The target is a DUF4142 domain-containing protein from Halomonas.

Target sequence: MSLVAGAALASYDREAVQATLRALHQHQAELSALAEERLERDAVVELANTLERDHAVLDAWLVETDVDTPAADSHPPLGDRDAYVALQEREGDAFETAYLAYQENLLRAAIDYLERQRPEAVEELTEFDNHLRVTRESLRKNLALVESLR

Starting binder sequence: MNEETRKALDQIALELVKLYAKRLENGTLKDKSIDFLKQLKKFYGDDNEELIEIADEILEKVKK

Co-folded model of the target and the binder:
Amino acid sequence: MSLVAGAALASYDREAVQATLRALHQHQAELSALAEERLERDAVVELANTLERDHAVLDAWLVETDVDTPAADSHPPLGDRDAYVALQEREGDAFETAYLAYQENLLRAAIDYLERQRPEAVEELTEFDNHLRVTRESLRKNLALVESLR
Amino acid sequence: MNEETRKALDQIALELVKLYAKRLENGTLKDKSIDFLKQLKKFYGDDNEELIEIADEILEKVKK
């Protein structure tokens, strides 16, 4: 029982995390394009714009402060593929309801993912750790806004 | 709390645009950074004249 399995869980794979976040931010841009076509209520349009804006700056910051790592090849990253396919089929009020539910689930999955990436080691926080912290905080803000509109 | 995160993102956007200006001076600005710059101007420029002025100067110089 003295295997170092716990130590492996205390470290994260920086490139894998970066690739996953790149895919998440690009997926949010994809969702925003769909939402722009179909959302009608101004408050939800403002939400979609806020998500696109936040994820655009986070993606740019990620790329400009580290090695240019391509986005992960999963679509949707961290999201429910069947739910995303279903979302694309909806319009009007049904789209809005599905969009908000999809965003809530996606944002919760992303937050849970980043919580699992926290280092357990006592070493000083790196610049990438700070990026992850700001990203987590931004995702929590995004989630709270989604919840306020459901 | 939501306001603090928003202010952090606003500041990050401005710092990125300043970084892009420095990279343009050094000859190291990448094409993908131009795409990010256009997004930052679109989303963060309305509330930040300094950001707009720097972004426009960069875009003008790369266009020539």

All structures and binding effects described here are computational predictions, with no experimental measurement behind them.

## Arg6Glu

What does Arg6Glu do in the binder's first helix? It is predicted to be harmless, with no clear gain. Arg6 lies against the target's Arg53, bringing like charges together, whereas Glu6 forms a salt bridge with it. The better charge match may count for little if water screens it. The starting design remains the reference.

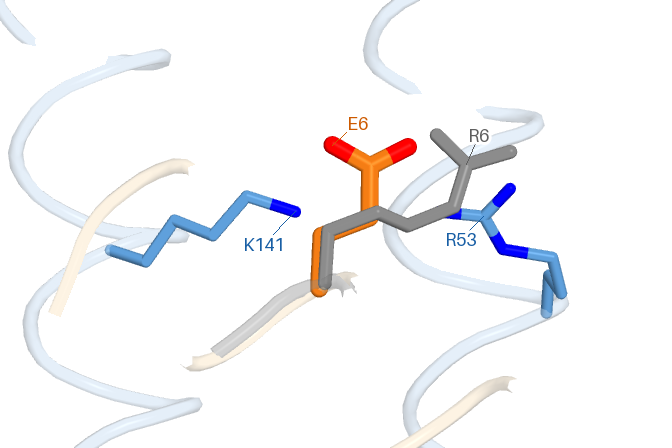
Arg6Glu beside target Arg53 and Lys141, with the old side chain in gray, the new one in orange and target residues in blue. Here and below, any dashes link polar atoms that lie close in one sampled model; the text follows the consensus of the predictions, so the two can differ.

## Leu19Glu

How does Leu19Glu fare, further along that helix? It comes out far behind in the prediction. Leu19 rests against target Glu64, and the variant cannot be placed reliably on the target. Putting one carboxylate beside another probably adds repulsion while removing a nonpolar contact.

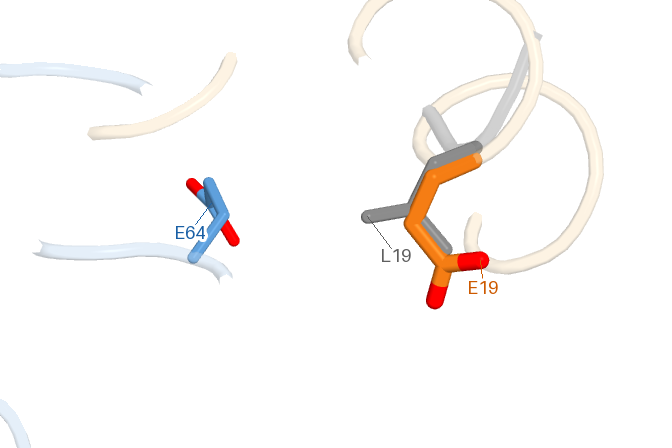
Leu19Glu near target Glu64, with the variant laid onto the reference pose.

## Phe36Pro

What follows from Phe36Pro in the second helix? The mutation is predicted to be very harmful. Phe36 covers target Asp59, Ala60 and Val63, but with proline no dependable binding arrangement emerges. Proline removes the aromatic ring and lacks the backbone NH that a helix uses for hydrogen bonding, so both contact and shape may suffer.

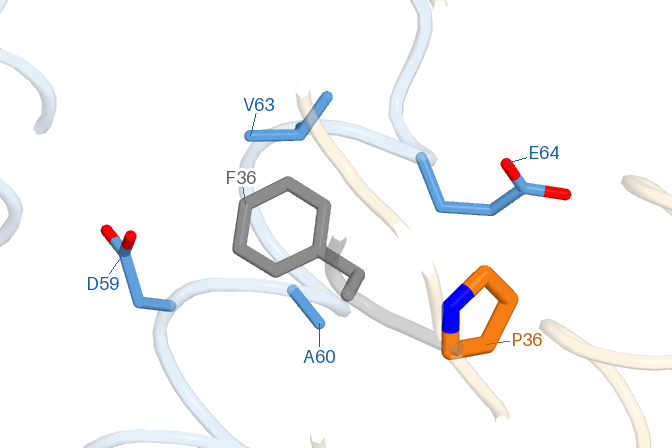
Phe36Pro with target Asp59, Ala60, Val63 and Glu64.

## Leu16Ala

What is the effect of Leu16Ala in the first helix? This variant falls far behind in the prediction. Leu16 nestles against target Ala60, Trp61 and Glu64, and shortening it leaves the binder's position uncertain. A methyl group is probably too small to fill that space.

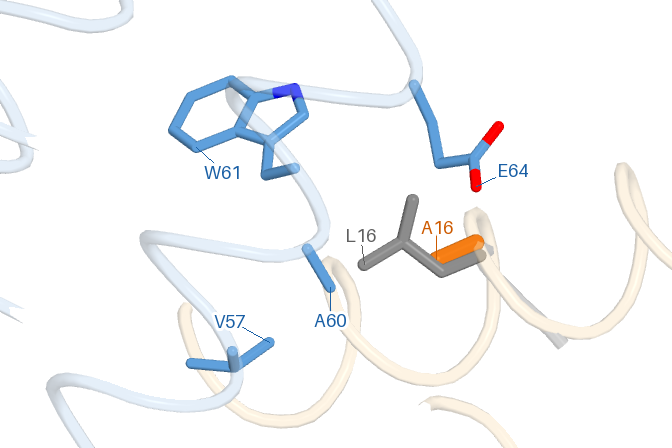
Leu16Ala laid onto the reference pose, with target Val57, Ala60, Trp61 and Glu64.

## Leu16Phe

And Leu16Phe, at the same position? It too is predicted to be very harmful, with no reliable placement of the binder. Phenylalanine is nonpolar like leucine, but its broad, rigid ring may not fit beside target Ala60 and Trp61. Together with the alanine result, this suggests that size and shape matter here.

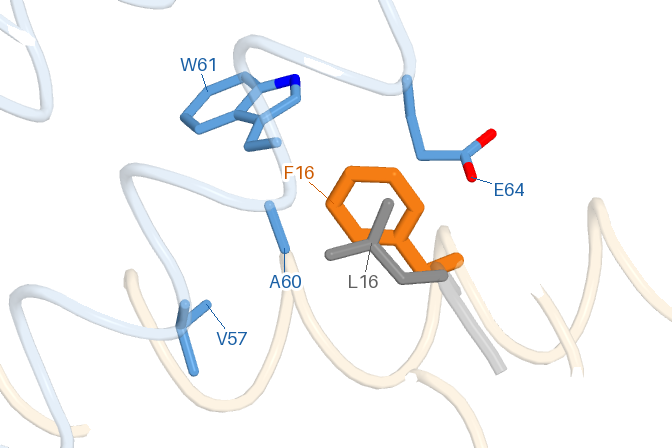
Leu16Phe with target Val57, Ala60, Trp61 and Glu64.

## Tyr44Leu

How does the second helix respond to Tyr44Leu? The prediction puts the variant far behind. Tyr44 lies against target Arg53 and Val57 and hydrogen-bonds to the backbone of Arg53. With leucine, the docking becomes uncertain. Losing the hydroxyl, the ring's reach or both could be responsible, and this mutation cannot separate them.

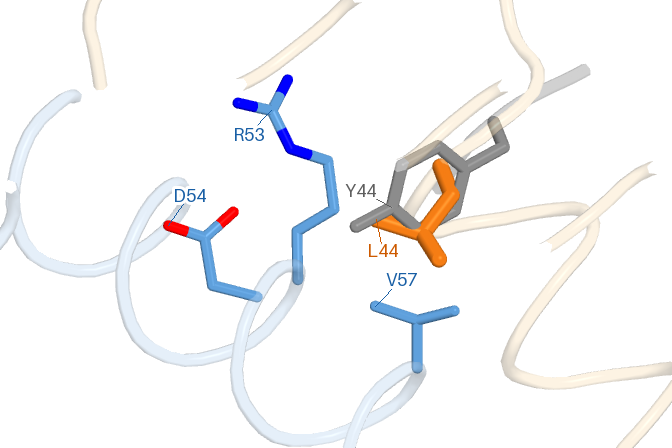
Tyr44Leu laid onto the reference pose, with target Arg53, Asp54 and Val57.

## Arg23Ala

What happens with Arg23Ala in the first helix? A very harmful effect is predicted. Arg23 forms a salt bridge with target Glu64, and the alanine variant has no trustworthy bound position. Alanine has neither the charge nor the length for that pairing, which may help anchor the helix.

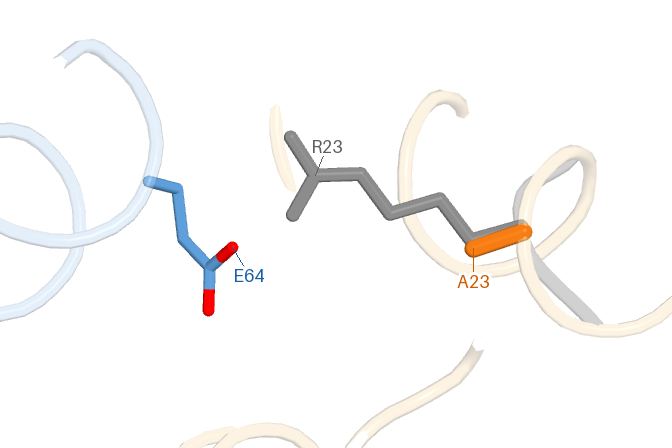
Arg23Ala near target Glu64, with the variant laid onto the reference pose.

## Leu16Gln

Where does Leu16Gln leave the design? It lands far behind in the prediction, without a dependable docking. Glutamine is roughly leucine's size, but brings a polar amide to the surface formed by target Ala60 and Trp61. All the replacements tried here suggest a site that needs both nonpolar character and a close fit.

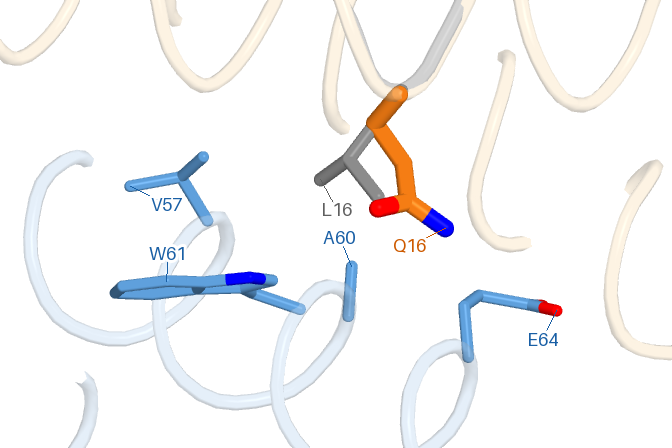
Leu16Gln laid onto the reference pose, with target Val57, Ala60, Trp61 and Glu64.

## Arg23Tyr

What about Arg23Tyr? This mutation is predicted to be very harmful, leaving the bound arrangement unresolved. Tyrosine is large and can donate a hydrogen bond, but cannot reproduce the salt bridge to target Glu64. Since alanine fares similarly, the missing positive charge is a plausible shared cause.

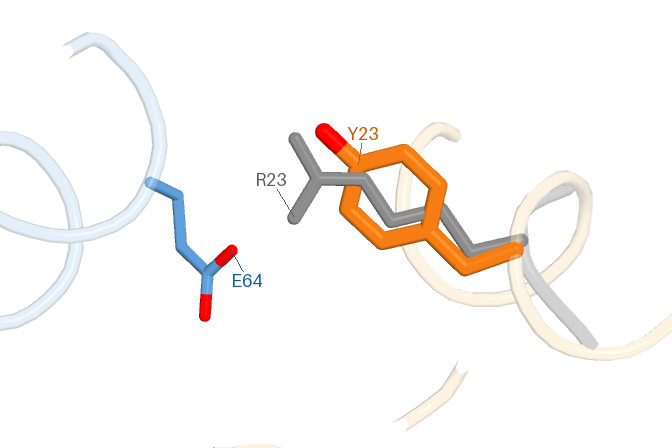
Arg23Tyr near target Glu64, with the variant laid onto the reference pose.

## Tyr20Glu

How does Tyr20Glu in the first helix compare with the reference? It comes out behind in the prediction. Tyr20 rests against target Glu64, whereas the variant docks differently, with Glu20 near the like charge of target Glu137. An acid seems poorly suited to these surroundings, although the changed pose makes a single cause hard to isolate.

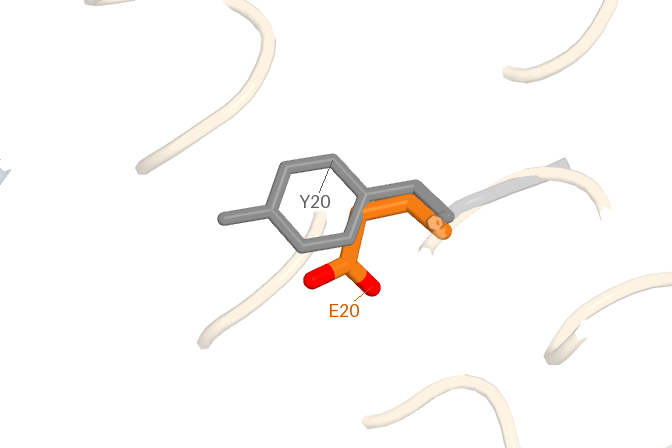
Tyr20Glu with the old binder laid onto the new pose, and no target residue close enough to be drawn.

## Gln39His

What does Gln39His do in the second helix? It is predicted to be harmful. Gln39 only grazes target Ala56, and His39 makes no consistent contact with the target. So small a change in contacts does not explain the result.

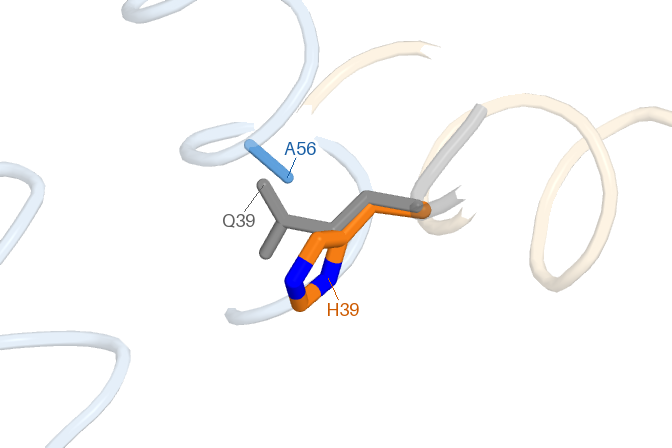
Gln39His near target Ala56.

## Phe36Leu

How does Phe36Leu turn out? The variant trails the reference in the prediction, though less severely than the proline variant. Leu36 keeps the contacts with target Ala60 and Val63 but loses the one with Asp59. Leucine suits a helix and stays nonpolar, so the cost probably reflects covering less surface than the ring does.

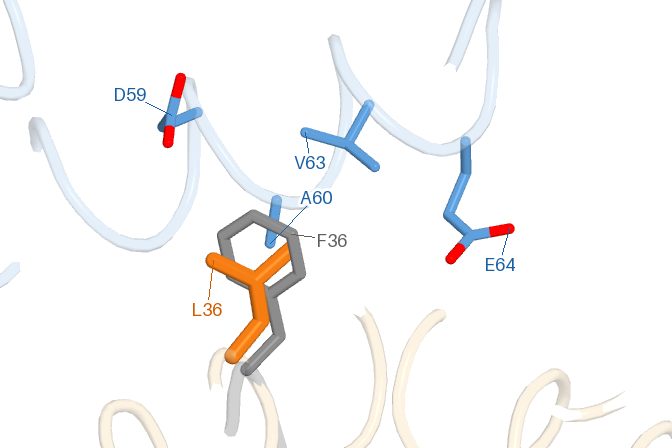
Phe36Leu with target Asp59, Ala60, Val63 and Glu64.

## Thr5His

What comes of Thr5His, early in the first helix? The predicted effect is very harmful. Thr5 tucks against target Ser138 and Lys141, while the histidine variant cannot be positioned with confidence. The larger imidazole ring may crowd a spot that suits a compact side chain.

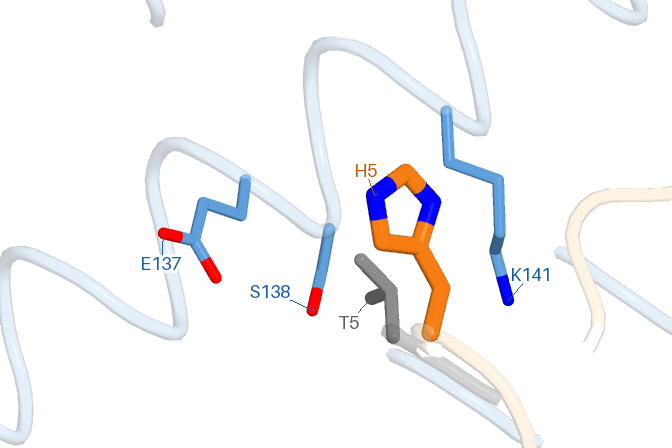
Thr5His laid onto the reference pose, with target Glu137, Ser138 and Lys141.

## Ser33Gln

What does Ser33Gln bring to the second helix? It is predicted to be helpful. Ser33 hydrogen-bonds to target Glu64, which Gln33 merely brushes. Elsewhere, binder Thr5 gains a contact with target Glu137, and binder Tyr20 loses its contact with Glu64.

These changes do not readily explain the gain. Glutamine generally favors helices more than serine does, which might contribute. The mutation is kept, and this variant becomes the reference.

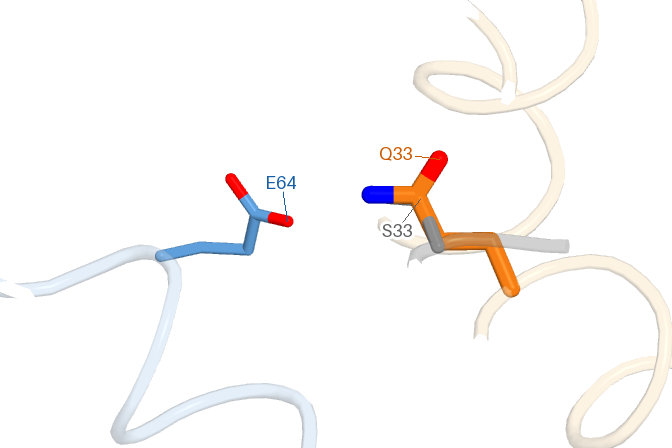
Ser33Gln near target Glu64.

## Ile12Thr

How does Ile12Thr in the first helix fare against the new reference? It comes out behind in the prediction. Both side chains touch target Val57 and Trp61, so the partners are unchanged. Threonine is smaller and carries a hydroxyl, which probably makes it a poorer match for this hydrophobic patch.

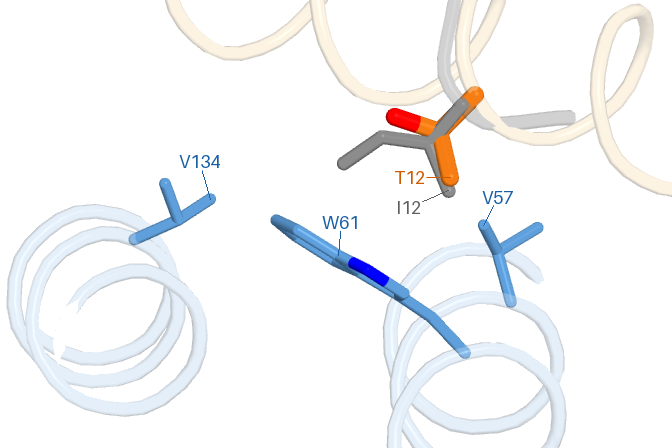
Ile12Thr with target Val57, Trp61 and Val134.

## Asn2Phe

What is the effect of Asn2Phe, in the loop at the binder's N-terminus? This variant comes out ahead in the prediction. Asn2 contacts target Lys141, while Phe2 spreads across Arg140, Lys141 and Ala144. Arginine and lysine have long hydrocarbon stems, which together with alanine plausibly make a good resting surface for an aromatic ring. The reference now carries both Asn2Phe and Ser33Gln.

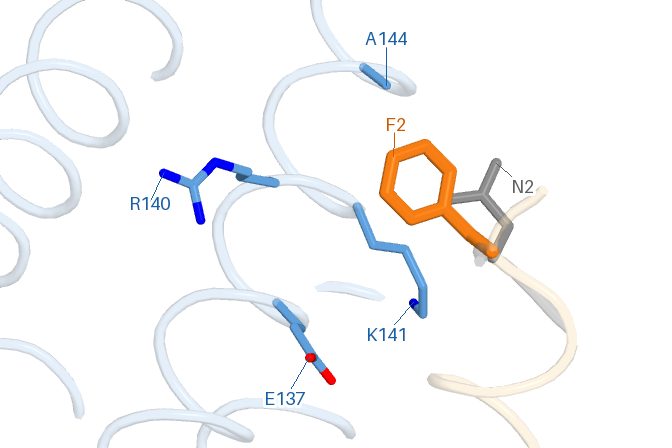
Asn2Phe with target Glu137, Arg140, Lys141 and Ala144.

## Arg6Asp

What does Arg6Asp do in this background? It is predicted to be harmless, performing about as well as the reference. Here Arg6 only skims target Lys141, whereas Asp6 forms a salt bridge with it.

Other contacts shift too. Binder Leu9 picks up target Val57, Gln33 hydrogen-bonds to target Glu64, and Phe36 reaches target Asp59. Meanwhile, binder Thr5, Ala13 and Phe36 lose touch with target Lys141, Val57 and Ala56, respectively. As with glutamate here, a new salt bridge brings no clear gain, and the mutation is not kept.

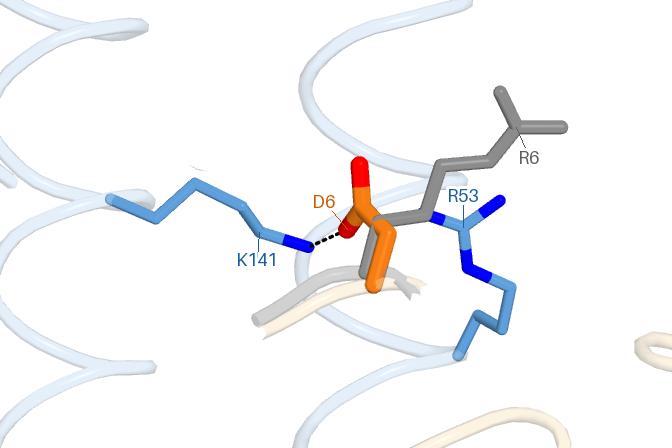
Arg6Asp with target Arg53 and Lys141.

## The resulting design

The best design combines Ser33Gln and Asn2Phe. It comes out far ahead of the start in the prediction, and its interface is modelled with confidence.

Final binder sequence: MFEETRKALDQIALELVKLYAKRLENGTLKDKQIDFLKQLKKFYGDDNEELIEIADEILEKVKK

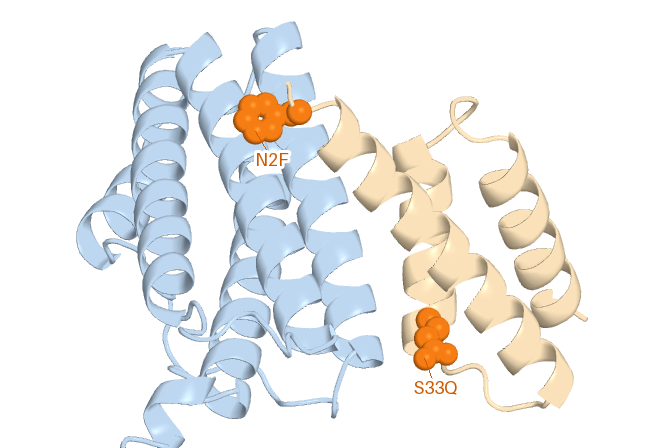
The final complex, with the target in pale blue, the binder in pale orange and the side chains changed by Asn2Phe and Ser33Gln as orange spheres.

## What this target wants

The predictions favor well-fitted nonpolar side chains against the target helix bearing Val57, Ala60 and Trp61. On the binder, that means isoleucine at 12, leucine at 16 and phenylalanine at 36, with tyrosine at 44 against target Arg53. Binder Leu9, Ala13 and Phe43 also line the interface, but were not varied.

Near target Glu64, the predictions favor Arg23 for its salt bridge, a nonpolar Leu19, and glutamine over serine at 33. At the target helix bearing Ser138 and Lys141, they favor a compact Thr5 and an aromatic Phe2. Binder position 6 tolerates either charge.

The changes they disfavor are acids at binder positions 19 and 20, polar replacements at 12 and 16, a smaller or bulkier side chain at 16, loss of the ring at 36 or 44, loss of the charge at 23, and histidine at 5 or 39.